# Reading a minibinder interface through its substitutions

The target is the aromatic-ring-hydroxylating dioxygenase subunit beta from Sulfolobaceae.

Target sequence: MSSQRVLKEEIENFIYREMRLLDEKRYQEWLDLFSDDGVYWIPRWISENNIVENPEDDLNILYLDKSRLEIYIKRILTGMAYTYEPHARTTRLVSNILIGEHTTEDNIQVLCKFIMNMFRAQPHELYGPRMQETLSGDIEYRLKRVNGGFKIKLKKIVLINEPIVGGQIYVI

Starting minibinder: SMTLEELVERLRELAAEGRGYSKEAEEILKEARDMSLDELEEDPDNEKVWKYFDELLRFIIGIQRYYLLNGKERR

Backbone model:
């Protein structure tokens, strides 16, 4: 088995694990996959064919460095324990995983497609009606190899659609 | 300069006037979003600021939705 096939299999398993952590609501373990300089980015569409290019100069759906991502996750966890109920059930499928041609161990580009189904089984006065919704789009990861695995330097998610309830509940 | 509360009130006014998708609204949204994140870094348990953060996110998604709907409604 070539070293390229071994690397791709390692990356695929890492991404499958990252998606499983989210579906299992293991948000602290998921957060720990990010490097200290990690960024979580969901750009908005600024025209029919263009997304935000410079995230610091425009409006994004979310654009969070690790410390702000930690705050966002803490809010979700606090809401789950205190006010944010019930959890939506989710499944995340990822496919079409490609490794960029100009990668280094410190900056491995990975491109993939995803589909996320969500179902809120119980209506809630604050969280909205019983509903099912699908999100899909493209993910670009920038990974860095570390001892025994990878850390996420960038998770960039370009949605083909938008969340119905406003997005602050979603960790994609 | 305006406070986060004043920025959010201005956005609500623009939306009520049918101008929630204007260039002015986008400028206020950018300033308010940045301010809300700065405040939450200093006080992550501030429920009032979290409510503003959530409202600002809905405004941002509304701008995107408006654009997508205009592009798709004619087909």
């Amino acid at each position: 088995m070539s070293s390229q096939r071994v690397l791709k299999e390692e990356i695929e398993n890492f991404i499958y694990r990252e998606m499983r952590l989210l579906d299992e609501k293991r948000y602290q373990e998921w957060l720990d996959l990010f490097s200290d300089d990690g960024v979580y980015w969901i750009p908005r569409w600024i025209s029919e064919n263009n997304i935000v290019e410079n995230p610091e100069d425009d409006l994004n759906i979310l654009y969070l460095d690790k410390s702000r991502l930690e705050i966002y996750i803490k809010r979700i966890l606090t809401g789950m324990a205190y006010t944010y109920e019930p959890h939506a059930r989710t499944t995340r499928l990822v496919s079409n995983i490609l490794i960029g041609e100009h990668t280094t161990e410190d900056n491995i580009q990975v491109l993939c497609k995803f589909i996320m189904n969500m179902f809120r089984a119980q209506p809630h006065e604050l969280y909205g009606p019983r509903m099912q919704e699908t999100l899909s789009g493209d993910i670009e990861y920038r990974l860095k190899r570390v001892n025994g695995g990878f850390k996420i330097k960038l998770k960039k998610i370009v949605l083909i659609n938008e969340p119905i309830v406003g997005g602050q509940i979603y960790v994609i | 300069s305006m406070t986060l509360e004043e920025l959010v009130e201005r956005l609500r006014e623009l939306a009520a006037e049918g101008r929630g998708y204007s260039k002015e609204a986008e400028e206020i949204l950018k300033e308010a979003r940045d301010m809300s994140l700065d405040e939450l870094e200093e006080d992550p348990d501030n429920e009032k600021v979290w409510k503003y953060f959530d409202e600002l996110l809905r405004f941002i998604i509304g701008i995107q939705r408006y654009y997508l709907l205009n592009g798709k409604e004619r087909r």

Everything said here about binding comes from computed structures and outcomes, not from measurements.

## L57Y

Problem: L57, in the binder's third helix, rests against target I61, G167 and Q168. What does a larger, aromatic side chain do here?

Solution: The predicted effect is neutral, so the starting sequence remains the working design. Tyrosine keeps target I61 and trades G167 and Q168 for I169, apparently an even exchange.

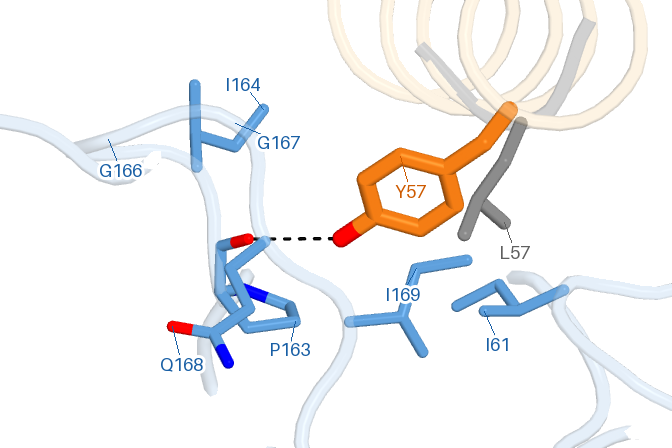
L57Y beside target I61 and G166 to I169, with the old side chain in gray, the new one in orange and target residues in blue. The close-ups each come from a single predicted structure, whose polar contacts are dashed; the description keeps to bonds found in a majority of the models.

## L37N

Problem: In the second helix, binder L37 lies against target L64 and R68. How does a polar asparagine compare?

Solution: It has no appreciable predicted effect and is not kept. N37 touches only R68, while binder P44 gains target I71 and binder F53 gains target L62, which may offset the loss.

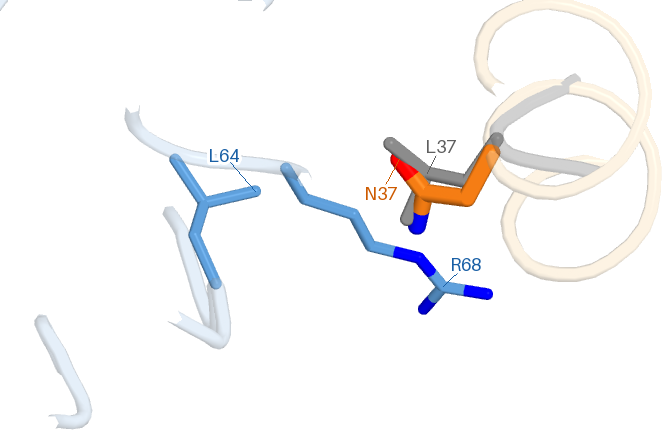
L37N with target L64 and R68.

## D54E

Problem: Binder D54, on the third helix, only grazes target Q168. What follows from lengthening this acid by a methylene group?

Solution: The predicted effect is again neutral, and D54 stays. Glutamate forms a salt bridge with target R75 and touches I169, but binder W50 loses target Y72. The gain and loss may cancel.

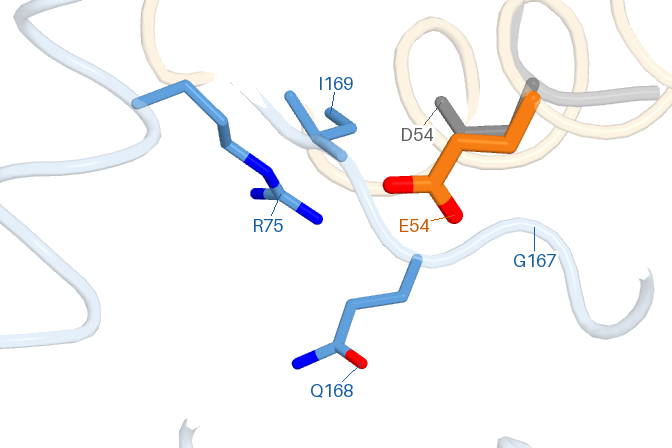
D54E with target R75, Q168 and I169.

## Q64M

Problem: Q64, in the binder's third helix, sits against target loop residues R44 and W45 and hydrogen-bonds to the W45 backbone. What happens with methionine?

Solution: With a neutral predicted effect, the substitution is set aside. Methionine gives up the hydrogen bond but extends its packing to target I61 and E162, and binder R74 pairs with target D58. These contacts plausibly compensate.

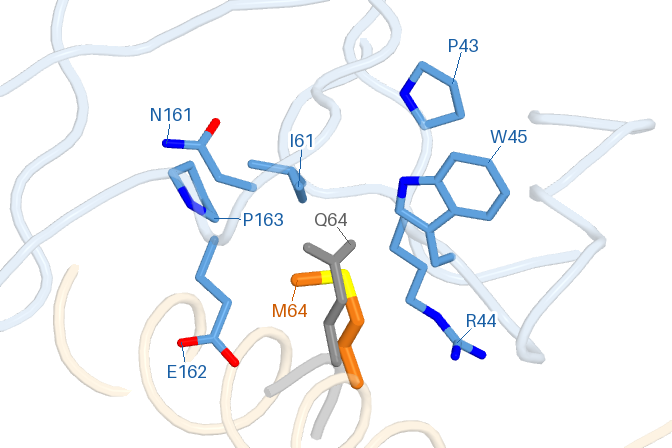
Q64M among target R44, W45, I61 and E162.

## L68Y

Problem: Further along that helix, binder L68 has no consistent contact with the target. Does tyrosine change the picture?

Solution: The predicted effect is negligible, and leucine remains. Tyrosine finds no lasting partner either, which probably explains the indifference.

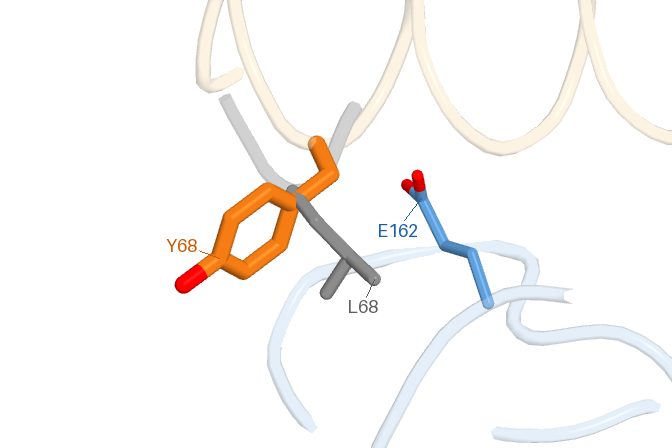
L68Y near target E162.

## E47Y

Problem: Binder E47, early in the third helix, brushes target R75. How does the variant fare with an aromatic ring replacing this charge?

Solution: The change is neutral in the predictions and is not adopted. Y47 lies against target M80 and Y82, while binder K30 loses target D58. Reaching that hydrophobic pair seems to bring no net benefit.

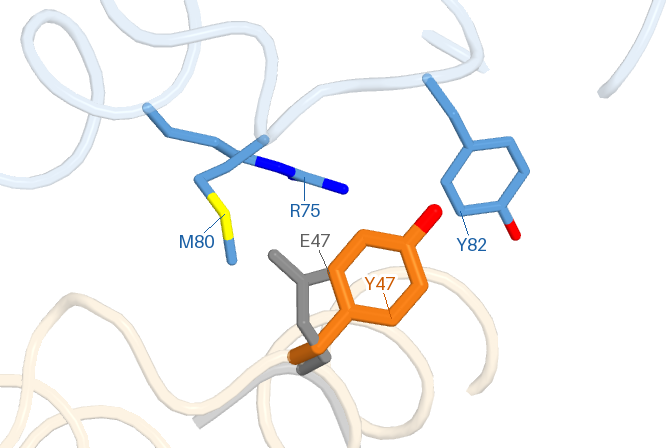
E47Y with target R75, M80 and Y82.

## D38Q

Problem: D38, on the binder's second helix, forms a salt bridge with target R68. What does an uncharged glutamine do in its place?

Solution: The predicted effect is neutral, and the working design keeps D38. Glutamine makes only glancing contact with R68. Binder E41 also pairs with that arginine, which may cushion the loss.

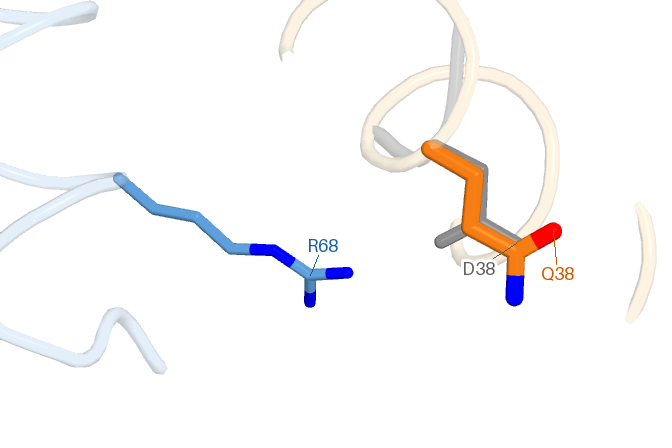
D38Q beside target R68.

## R58W

Problem: In the third helix, binder R58 scarcely reaches target G166. What is the result of placing tryptophan here?

Solution: No real effect is predicted, so arginine stays. The indole settles against G166, and binder R74 gains a salt bridge with target D58. Glycine has no side chain to pack against, so the ring may bury little surface.

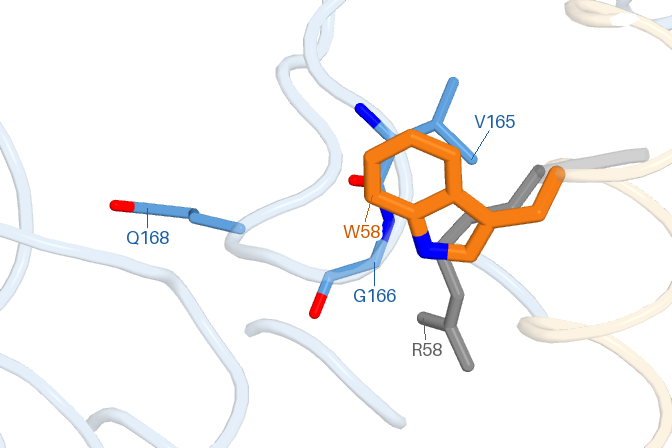
R58W with target V165, G166 and Q168.

## D45Q

Problem: Binder D45, in the loop between the second and third helices, has a faint contact with target K74. Does exchanging it for glutamine matter?

Solution: This variant is dropped, its predicted effect being neutral. Q45 has no regular target partner, and the original contact was probably too marginal to be missed.

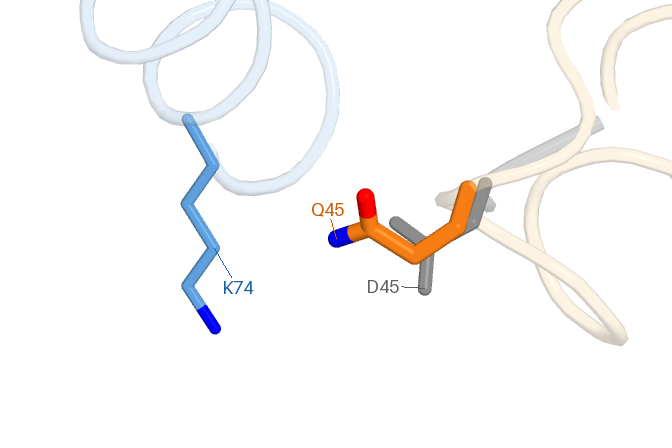
D45Q near target K74.

## K30E

Problem: From the second helix, binder K30 lies along target D57, D58 and L59. What does reversing its charge do?

Solution: The predicted effect is negative, and K30 is retained. Glutamate keeps only the contact with L59. Lysine's positive charge suits the neighboring target aspartates, whereas another carboxylate is likely repelled by them.

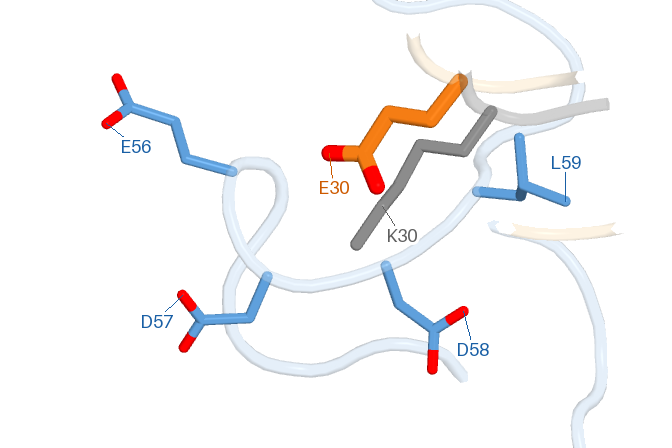
K30E with target E56, D57, D58 and L59.

## W50E

Problem: W50, in the binder's third helix, covers I71, Y72 and R75 on a target helix. How does glutamate, smaller and charged, compare?

Solution: The substitution has a negative predicted effect, so tryptophan stays. E50 forms a salt bridge with target R75 and touches M80, but leaves I71 and Y72. Contacts shift elsewhere too, with target R68 pairing with binder D34 instead of E41. The new polar contacts probably cannot replace the hydrophobic surface the indole buries.

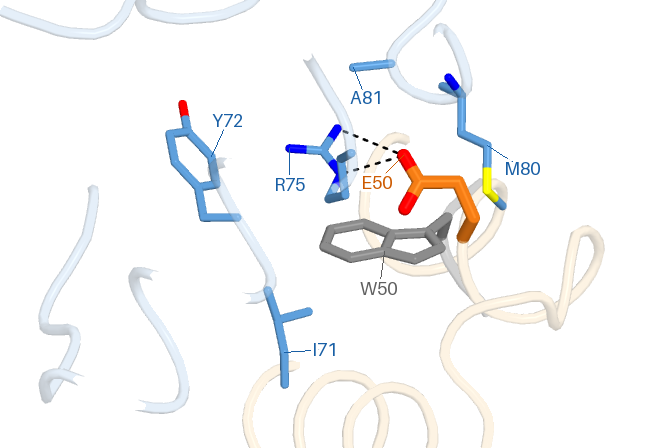
W50E with target I71, Y72, R75 and M80.

## L40H

Problem: Binder L40, on the second helix, is in only slight contact with target I71. What happens when it becomes histidine?

Solution: Here the predicted effect is strongly negative, and the variant is discarded. Histidine packs against I71 and binder I61 gains target I164, but binder E41 loses its packing against target R68, and binder W50 loses target Y72. These shifts hardly explain so large a drop. Possibly the polar ring disturbs how the binder's own helices fit together.

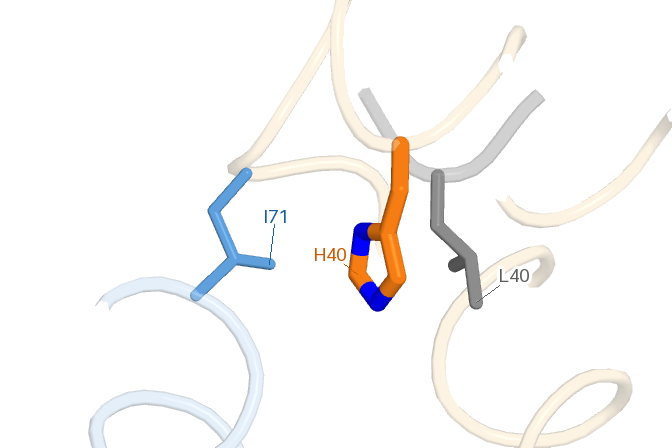
L40H beside target I71.

## D34E

Problem: In the working design, D34 of the second helix has no stable target contact. What comes of a longer side chain with the same charge?

Solution: The predicted effect is positive, and this variant becomes the working design. E34 forms a salt bridge with target R68, already the partner of binder D38 and E41. The extra methylene likely brings the carboxylate within easy reach without rearranging the interface.

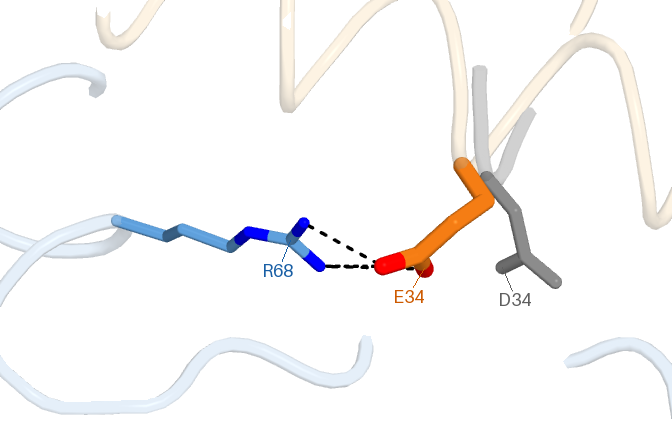
D34E beside target R68.

## I61L

Problem: With E34 in place, binder I61 in the third helix rests on target P163 and I164. How does its isomer leucine perform?

Solution: Its predicted effect is neutral, so isoleucine is kept. Leucine holds P163 and exchanges I164 for target I61, while binder E73 gains a hydrogen bond to target N50. This hydrophobic patch appears to accept either shape.

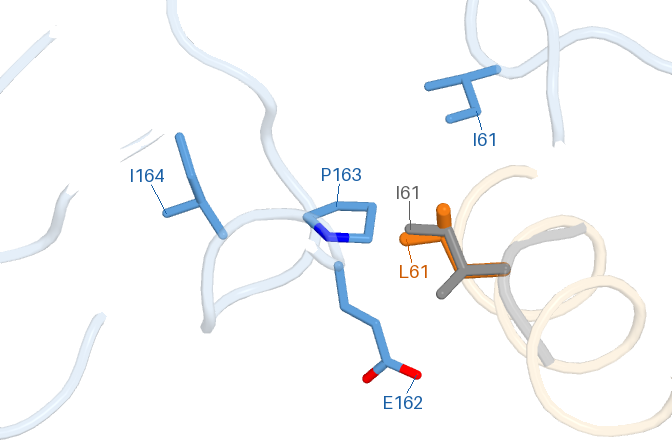
I61L with target I61, P163 and I164.

## I63V

Problem: Binder I63, also in the third helix, skims target R44 and L59. What does trimming it to valine do?

Solution: The working design is unchanged, as the predicted effect is negligible. Valine keeps only a light touch on R44, suggesting that the missing methyl group contributes little.

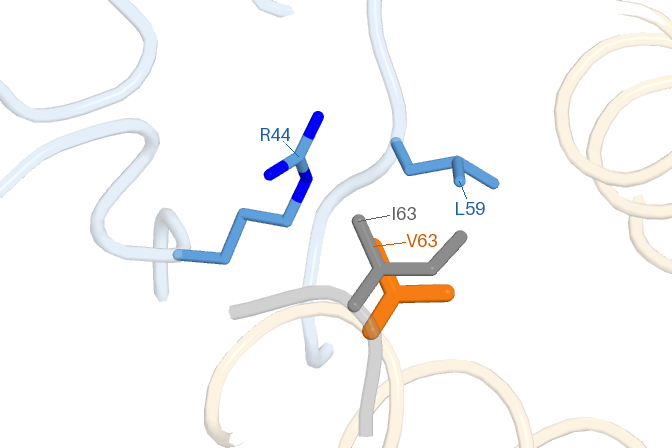
I63V with target R44 and L59.

## Y67W

Problem: Late in the third helix, binder Y67 makes passing contact with target R44 and I46. How does a larger ring fare?

Solution: The predicted effect proves neutral, and tryptophan is not carried forward. It merely grazes I46, although binder R33 gains a hydrogen bond to the backbone of target N60. Added bulk seems to fit this loop no more closely.

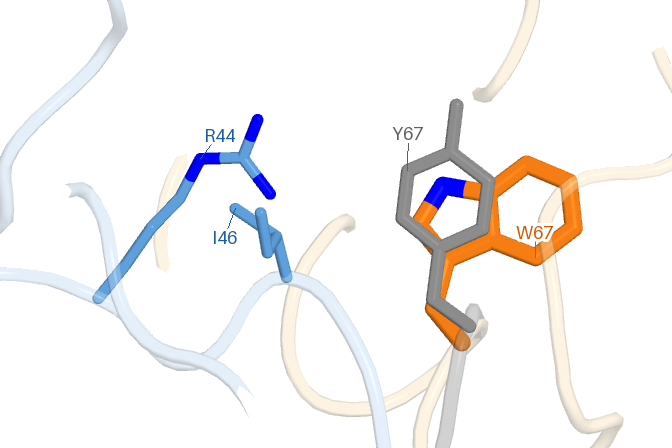
Y67W with target R44 and I46.

## Y67V

Problem: The same binder tyrosine, loosely touching target R44 and I46, now becomes valine. What does a small, branched side chain do?

Solution: A positive effect is predicted, and V67 joins the working design. Valine packs against target I46 and S47. Since neither aromatic residue settles there, a compact side chain probably lets the helix meet this loop more snugly.

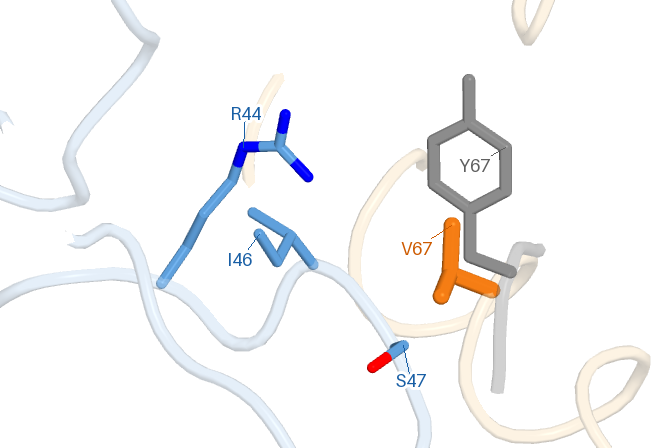
Y67V with target R44, I46 and S47.

## The resulting design

The best design carries D34E/Y67V. It is predicted to be far better than the start, and its interface is modelled with confidence.

Final sequence: SMTLEELVERLRELAAEGRGYSKEAEEILKEAREMSLDELEEDPDNEKVWKYFDELLRFIIGIQRYVLLNGKERR

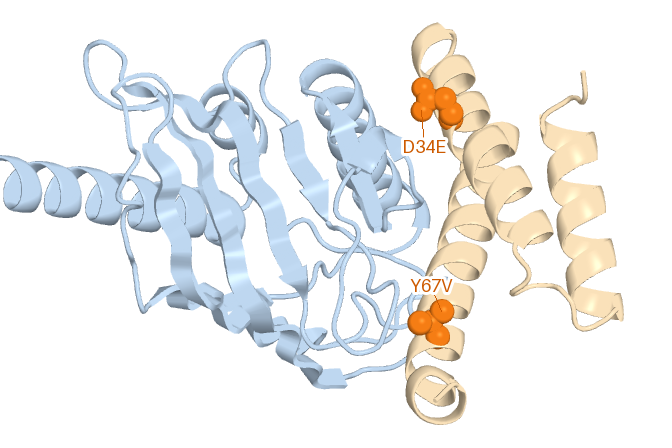
The whole final complex, with the target in pale blue, the binder in pale orange and the side chains that differ from the start as orange spheres.

## What this target wants from a binder

Along the binder's second helix, the predictions favor complementary charges. E34, D38 and E41 surround target R68, with glutamate preferred to aspartate at 34 and the charge at 38 dispensable in the starting design. Lysine suits position 30, beside target D57 and D58. Binder E26 pairs with target R44, L29 rests on target L59, and R33 hydrogen-bonds to the backbone of target N60 and I61, though these three binder positions are not varied.

Along the third helix, the predictions favor well-fitted hydrophobic side chains: tryptophan at 50 against target I71, Y72 and R75, and compact valine at 67 against target I46 and S47. Binder F53, L57, I60 and I61 extend the packing over target Y72, I169, L59, I61, P163 and I164, with tyrosine tolerated at 57 and leucine at 61. Binder Q64 and L68 meet target W45, while binder E47 and R65 form salt bridges with target R75 and E162, respectively.

The predictions disfavor glutamate at binder positions 30 and 50, and especially histidine at 40, where leucine is worth keeping despite its slight target contact. Larger aromatic residues at 47, 58, 67 or 68 bring no predicted gain, even where they add contacts.